# Designing a Minibinder Against ACR

The target was ACR from Marinomonas spartinae.

Target sequence: MLRKRFYPQKRWSVPKKAILSVCIFLLINAPFSQGTEITKHCDLYFSNGVRLEAVPTAETNAQRRKGLSNRKNAGAGMLFVYPEAAPREFWMHNTLIPLTAGFLDANGVIINLAHMKPNTDTLHKSVQPAKTVLELGEGGFKKYGLKKGVRLEMTVCLQKG

Starting minibinder sequence: DLFDFLMDYYLFFLDVARYYPDEAEEFFKDYKELKSELEKIIEKRMKKTKNKLRREYYEDVKEFLDDLEERMEKALEELKQ

Predicted starting complex, target first:
């Protein structure tokens, strides 16, 4: 006898015949008013006294999907902001450089880090609901002492008009 | 949004593949049909629009559909070993 919690159902909750219609609806009705260009940069103040300056901040789905793809260096990194905390799953597509992602909860506390190698398809997950993700170049989190439990206490952002 | 919906589809595929490999192959076949139909709609709409943001969105969707296909195919190949 199969135990339900260890054996997922064979059928998705969305009926098979509805899947195409849902995808077409979502495709046609997608908002196009938001570009991929980063217009916000934030100074990030952490509980360990570290300050990261002028971090590009992605707030829209388009900006977040673009991320640091096709970049030859991480620069100041990137902050990904979501409207609400949720389980986050993240992979690197067309990413040319090694990056480390830090998942932050709704209170700005670093939950876990994920070390992402270039051109890999590994799916990286937050271990708890995350509202913010910070990406830095390889070794950036260690360099600044940004580890699990450190809190992003304050952000000061400049919006490019 | 569409990317979130397709991600959920993929995650469910991974669960199916882990526990029900025969059903996973059928699910992948259904995905390829879905991808083909979405690509037809995307191409028709890209011919009608010059809006840069709309064209970027459509290109991002096409790229994501390809990424998911590659991941599903790789997962099924690993099951055959």
């Amino acid at each position: 006898m199969l135990r339900k919690r260890f054996y997922p159902q064979k059928r998705w909750s969305v009926p098979k015949k509805a899947i195409l219609s849902v995808c077409i609806f979502l495709l046609i009705n997608a908002p196009f008013s938001q570009g991929t260009e980063i217009t916000k940069h934030c100074d990030l103040y952490f509980s360990n006294g570290v300050r990261l300056e002028a971090v590009p901040t992605a707030e829209t789905n388009a900006q977040r999907r673009k991320g640091l793809s096709n970049r030859k260096n991480a620069g100041a990194g990137m902050l990904f902001v979501y409207p609400e905390a949720a389980p986050r799953e993240f992979w690197m597509h067309n990413t040319l450089i090694p990056l480390t992602a830090g998942f932050l909860d709704a209170n700005g506390v670093i939950i876990n880090l994920a070390h992402m190698k270039p051109n890999t398809d590994t799916l990286h997950k937050s271990v708890q609901p995350a509202k913010t993700v910070l990406e830095l170049g390889e070794g950036g989190f260690k360099k600044y002492g940004l580890k699990k439990g450190v809190r992003l206490e304050m952000t000061v952002c400049l919006q490019k008009g | 949004d569409l990317f979130d919906f397709l991600m959920d589809y993929y995650l469910f595929f991974l669960d199916v593949a882990r526990y029900y490999p025969d059903e996973a192959e059928e699910f992948f076949k259904d995905y390829k049909e879905l991808k083909s139909e979405l690509e037809k709609i995307i191409e028709k709409r890209m011919k009608k629009t010059k809006n840069k943001l709309r064209r970027e969105y459509y290109e991002d969707v096409k790229e994501f559909l390809d990424d998911l296909e590659e991941r599903m195919e790789k997962a099924l190949e690993e099951l055959k070993q």

All structures and binding outcomes described here are computed predictions, with no experimental affinity measurements behind them.

## Candidate 1: L2I/E23Q/R45L/Y57R

Predicted binding of the target deteriorated after L2I/E23Q/R45L/Y57R. In the starting design, binder Leu2 lay against target Cys23, Leu26 and Leu27, and binder Tyr57 against target Leu27, Ala30 and Phe32. Binder Glu23 and Arg45 touched target Lys10 and Ile28, respectively. The mutant could not be placed reliably on the target, so its contacts were unknown. A charged arginine may have suited the nonpolar patch poorly, but no single mutation could be blamed. The starting design remained the template, the best design so far.

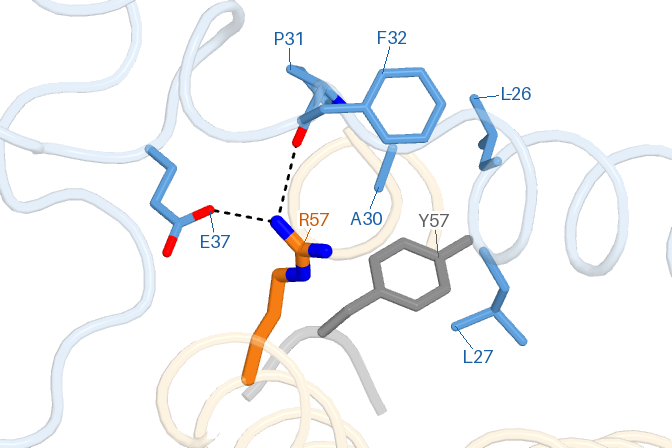
Y57R is shown near target Leu27, Ala30 and Phe32, with the old side chain in gray, the new one in orange and target residues in blue. In every panel, a dashed line is a polar contact in that particular model; the discussion ignores those that don't recur across predictions.

## Candidate 2: M7K/F12N/L14K/Y20H

Following M7K/F12N/L14K/Y20H, the complex was predicted to be more stable. In the binder's first helix, Lys7 kept methionine's contact with target Trp91, and Lys14 formed a salt bridge to target Asp121, where leucine had made no lasting contact. Binder Phe12 had rested on target Lys10, Arg11 and Trp12, whereas Asn12 hydrogen-bonded to the backbone of Lys10 and Trp12. Binder His20 still touched target Lys10 but lacked tyrosine's hydrogen bond to the target Pro8 backbone.

Elsewhere, binder Tyr10 gained a hydrogen bond to target Asp121 and binder Glu33 paired with target Lys16, while some nonpolar contacts lapsed. Polar groups plausibly suited the target's exposed loops, although the credit belonged to the set as a whole. This candidate became the template.

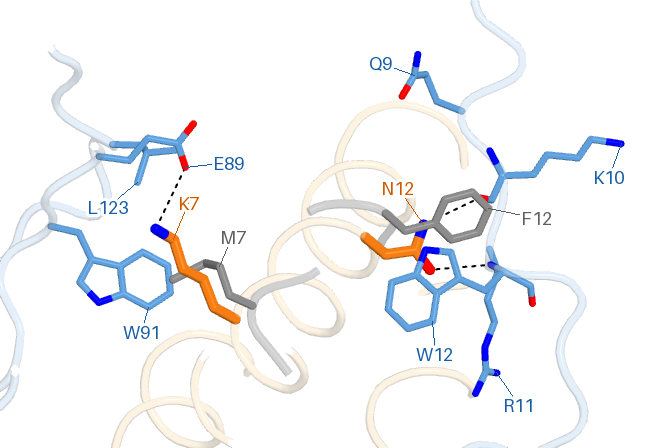
F12N and M7K are shown with target Lys10, Arg11, Trp12, Glu89 and Trp91.

## Candidate 3: N12S

The N12S variant was expected to bind as well as the template. Serine gave up asparagine's hydrogen bonds to the backbone of target Lys10 and Trp12 and bonded to that of target Phe6 instead. Binder Leu11 also reached target Leu123, while binder Asp1 lost its salt bridge to target Arg65. This stretch of the target seemed able to offer either small polar residue a backbone partner. Asn12 was retained.

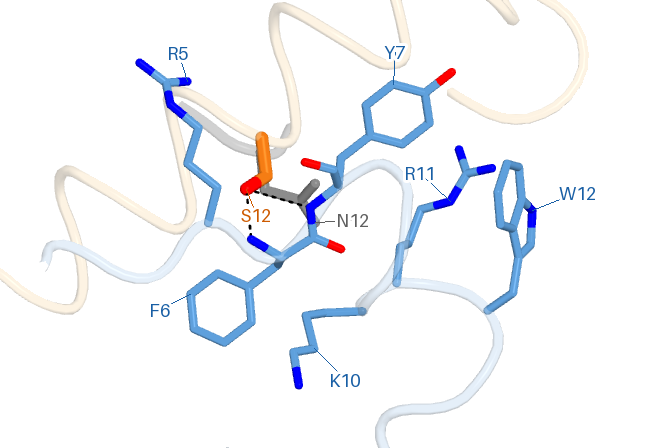
N12S is shown with target Phe6, Lys10, Arg11 and Trp12.

## Candidate 4: D15N

Predicted binding remained comparable after D15N. In the binder's first helix, Asp15 had leaned on target Gln9, whereas asparagine, whose amide can donate hydrogen bonds, engaged the backbone of target Tyr7 and Pro8. Such bonds may bring little net gain on an exposed segment, where they replace bonds to water. The template was unchanged.

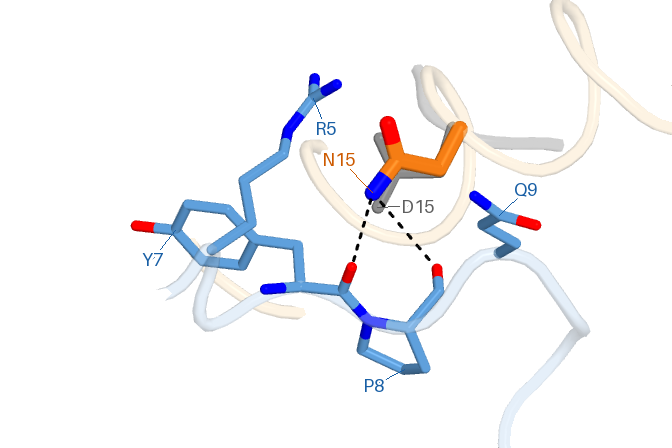
D15N is shown with target Tyr7, Pro8 and Gln9.

## Candidate 5: F27E/L53N/R54N/Y57V

Following F27E/L53N/R54N/Y57V, the modelled complex was less stable. Binder Phe27, in the second helix, had contacted target Arg11, and binder Tyr57, in the third, had contacted target Ala30. Neither replacement held a steady contact. At binder position 53, asparagine lay against target Gln34 and Gly35 instead of Phe32 and Ser33, while binder Asn54 met Phe32, which arginine had only grazed. Losing the aromatic rings was a plausible cost, but the mutations were not separated here. None was carried forward.

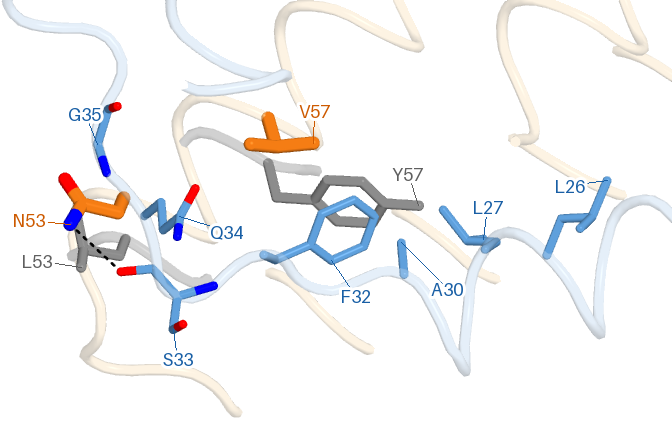
L53N and Y57V are shown with target Ala30, Phe32, Ser33, Gln34 and Gly35.

## Candidate 6: R45V

The R45V variant was predicted to bind about as tightly as the template. Arg45, in the binder's second helix, had reached target Ile28. The shorter valine lost that contact, while binder Val61 gained one with target Leu27. The contact with Ile28 therefore appeared dispensable, or easily offset. Arg45 stayed in place.

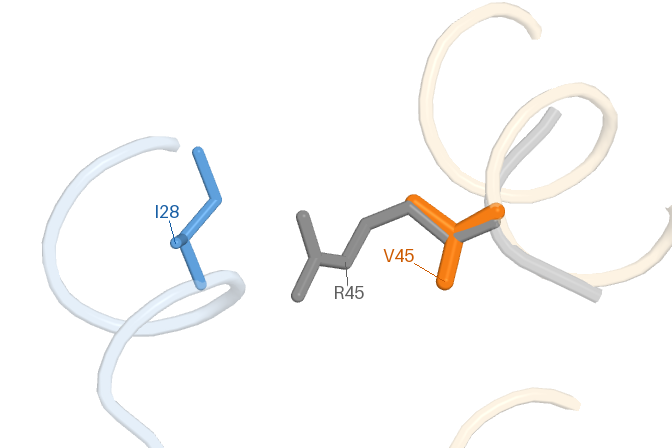
R45V is shown with target Ile28.

## Candidate 7: L53N

Computed binding improved after L53N alone. Near the start of the binder's third helix, leucine had rested on target Phe32 and Ser33. Asparagine hydrogen-bonded to the Ser33 backbone and lay against target Gln34, and binder Glu63 gained a contact with target Asn94. A small amide probably matched this polar loop better than a hydrocarbon did.

The same mutation had been part of candidate 5, which suggested that its companions there had masked a useful change. This candidate became the template.

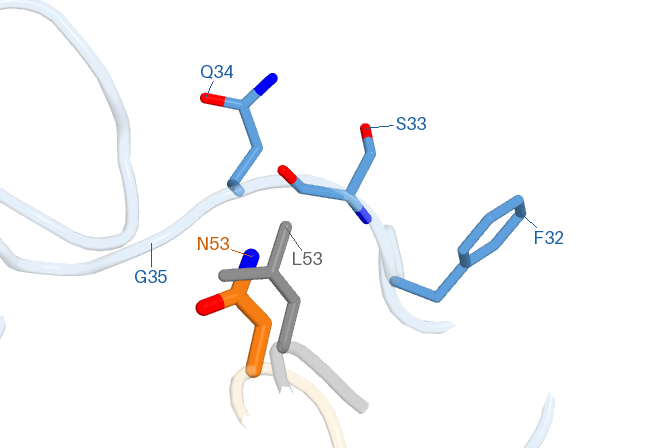
L53N is shown with target Phe32, Ser33, Gln34 and Gly35.

## Candidate 8: L2Y

Following L2Y, the complex was predicted to be much less stable. At the tip of the binder's first helix, tyrosine touched the same target residues as leucine: Cys23, Leu26 and Leu27. Elsewhere, binder Leu38 gained contact with target Leu20, but binder Ile41 and Glu63 parted from target Leu27 and Asn94, and binder Asn12 lost its hydrogen bond to target Trp12. The bulky ring may have fitted poorly against the target's hydrophobic helix and disturbed the wider interface. Leu2 was retained.

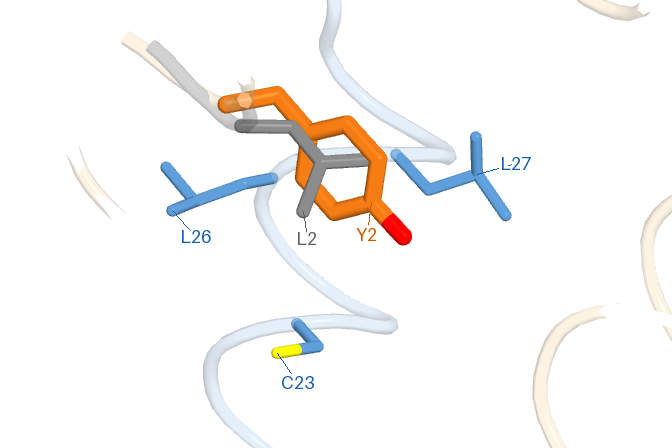
L2Y is shown with target Cys23, Leu26 and Leu27.

## Candidate 9: K7H/E37A/N53Y/R54Q

The K7H/E37A/N53Y/R54Q variant was expected to bind less tightly than the template. Binder Lys7 had by now formed a salt bridge with target Glu89. Histidine, shorter and mostly uncharged, lost it while still touching target Trp91. Binder Tyr53 spread over target Ser33, Gln34 and Gly35 but lacked asparagine's backbone hydrogen bond. Binder Ala37 and Gln54 preserved the contacts with target Leu20 and Phe32, respectively. The lost polar interactions offered a likely explanation, though neither was tested alone here. The template was kept.

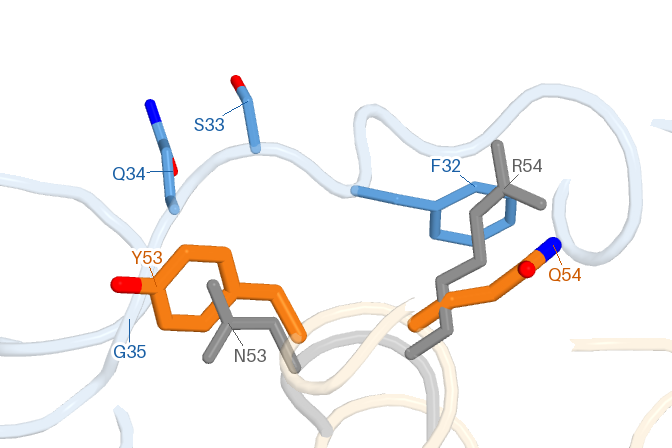
N53Y and R54Q are shown with target Phe32, Ser33, Gln34 and Gly35.

## Candidate 10: I41V

Binding after I41V remained comparable in the prediction. Valine is one carbon smaller than isoleucine, yet from the binder's second helix it still reached target Ile24 and Leu27. Nearby, binder Leu38 gained contact with target Leu20. Either branched aliphatic residue seemed adequate for this nonpolar surface, and Ile41 was retained.

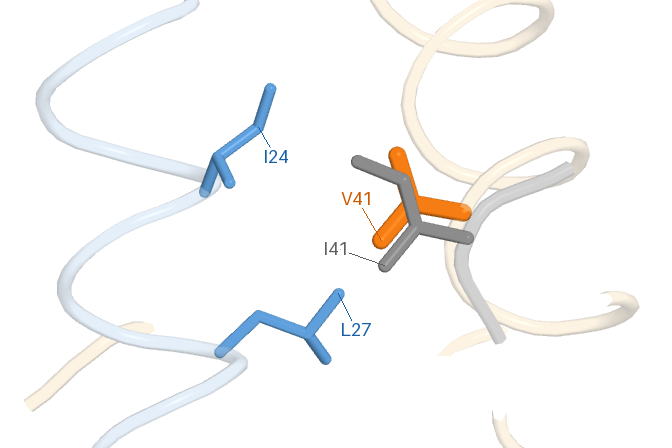
I41V is shown with target Ile24 and Leu27.

## Candidate 11: D67W

Following D67W, the computed complex was more stable. Asp67, in the binder's third helix, had hydrogen-bonded to target His93. Tryptophan gave up that bond but extended across target Trp91, His93, Thr120 and Asp121. Binder Glu63 took over hydrogen bonding to His93, and binder Glu56 formed a salt bridge with target Lys66, while binder Leu68 and Arg71 lost contact with Trp91.

The broad indole ring probably covered this partly aromatic surface better than a small carboxylate could. This candidate became the template.

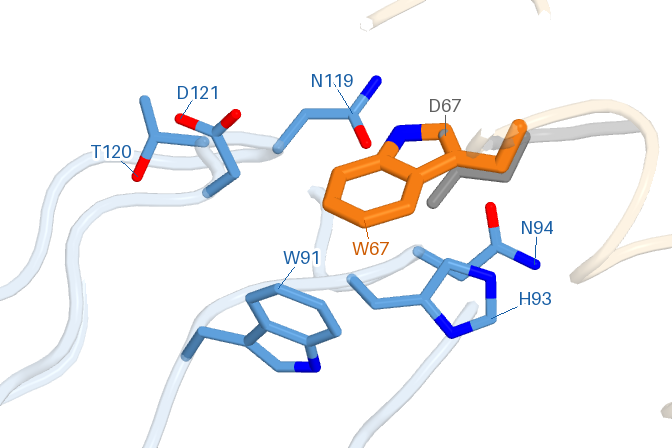
D67W is shown with target Trp91, His93, Thr120 and Asp121.

## Candidate 12: R54Q

The R54Q variant was predicted to match the template in affinity. In the binder's third helix, glutamine lay against target Phe32 just as arginine had, so the positive charge appeared unnecessary. This also made R54Q an unlikely cause of the decline in candidate 9, although the background differed. Arg54 was kept.

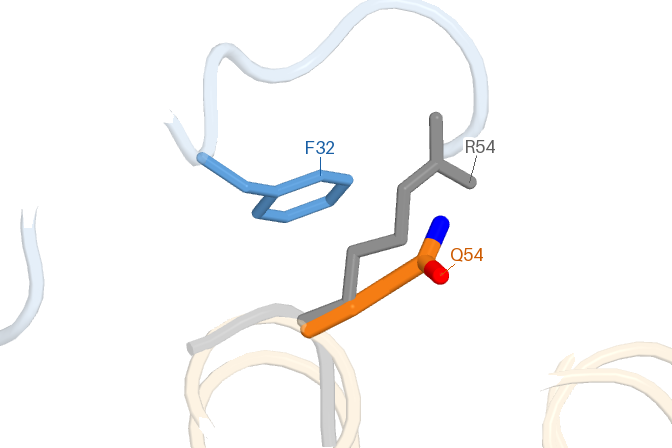
R54Q is shown with target Phe32.

## Candidate 13: L2Y

Predicted binding deteriorated sharply after L2Y was introduced into the Trp67 template. Tyrosine again kept leucine's contacts with target Cys23, Leu26 and Leu27. Binder Tyr19 gained contact with target Pro8, and binder Ile41 once more lost target Leu27. These modest changes did not fully explain so large a penalty, but its recurrence suggested that the site could not comfortably accommodate tyrosine. Leu2 remained.

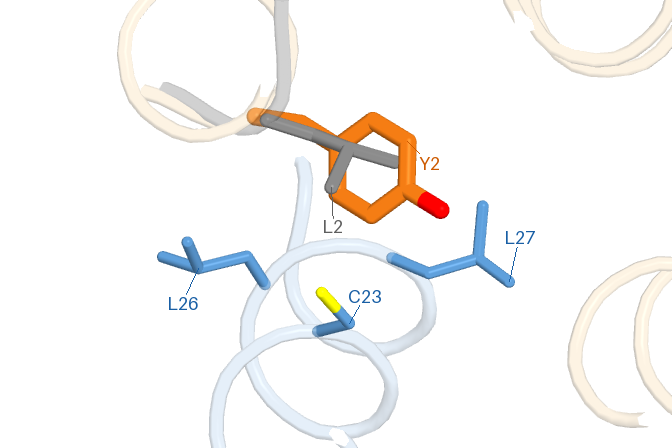
L2Y is shown beside target Cys23, Leu26 and Leu27.

## Candidate 14: D8A

Following D8A, the complex was predicted to be about equally stable. Alanine preserved aspartate's contact with target Trp12 from the binder's first helix, suggesting that the carboxylate added little. The salt bridges from binder Lys7 to target Glu89 and from binder Arg71 to target Asp121 both disappeared without an evident penalty, so neither seemed essential. The template was unchanged.

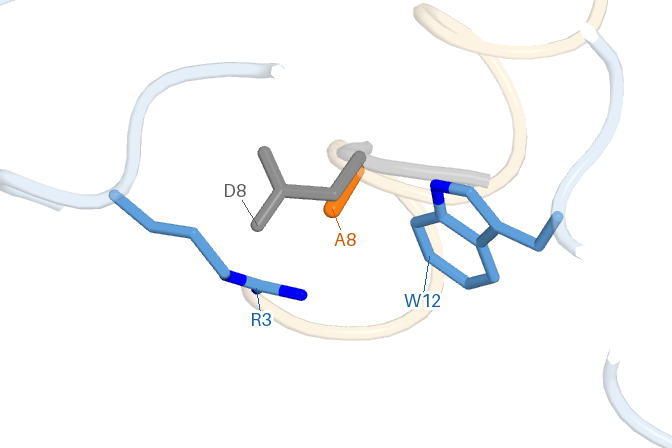
D8A is shown with target Arg3 and Trp12.

## Candidate 15: L38F/N51V/E56I/R71I

The L38F/N51V/E56I/R71I variant was expected to bind far less tightly than the template. Binder Phe38 added target Ile24 and Leu27 to leucine's contacts with Leu20 and Cys23, but the binder's own Leu34 and Ile41 lost Cys23 and Leu27, respectively. Binder Val51 gave up asparagine's faint contact with target Phe32. Binder Ile56 lost glutamate's hydrogen bond to target Thr36 and salt bridge to target Lys66, and binder Ile71 touched target Asp121 without pairing with its charge.

Crowding along the target helix and the loss of polar partners could both have contributed, but their shares were unresolved. These mutations were discarded.

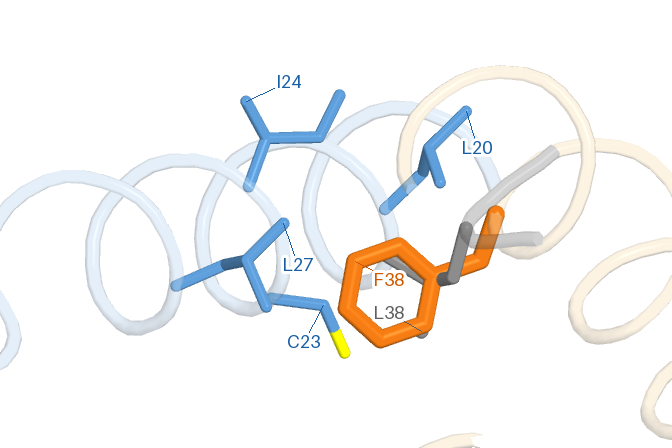
L38F is shown with target Leu20, Cys23, Ile24 and Leu27.

## What the predictions favor against ACR

The best design was candidate 11, which carried M7K/F12N/L14K/Y20H/L53N/D67W and was predicted, with a confidently modelled interface, to bind far better than the starting design.

Final minibinder sequence: DLFDFLKDYYLNFKDVARYHPDEAEEFFKDYKELKSELEKIIEKRMKKTKNKNRREYYEDVKEFLDWLEERMEKALEELKQ

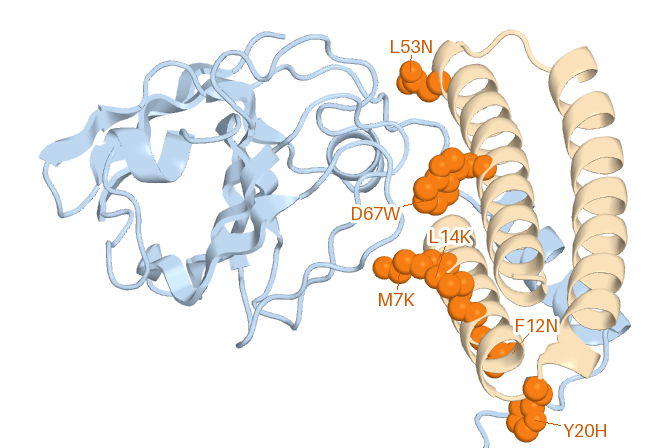
The final complex is shown with the target in pale blue, the binder in pale orange and the side chains that differ from the start as orange spheres.

Along the target helix from Ile19 to Leu27, the predictions favored a nonpolar face formed by binder Leu2, Phe5, Leu34, Leu38, Ile41 and Ile42, with valine tolerated at position 41. At the surface around target Trp91 and His93, they favored a large aromatic residue, Trp67, alongside binder Tyr10 and Phe64.

At the target's loops, the predictions favored small polar side chains: asparagine or serine at binder position 12, and asparagine at 53. The benefit of Asn53 may have reflected general fit, since its hydrogen bond was absent from the final model. Complementary charges accompanied the best design, with binder Lys14 at target Asp121, binder Asp30 and Glu33 at target Lys16, and binder Glu56 at target Lys66, although their individual worth was untested. Binder positions 8, 15, 45 and 54 tolerated the single mutations tried.

The clearest thing to avoid was tyrosine at binder position 2. Less certainly, because the evidence came from combined mutations, the predictions disfavored removing the binder's rings at positions 27 and 57, enlarging positions 38 or 53, and replacing the charges at 56 and 71 with hydrocarbon.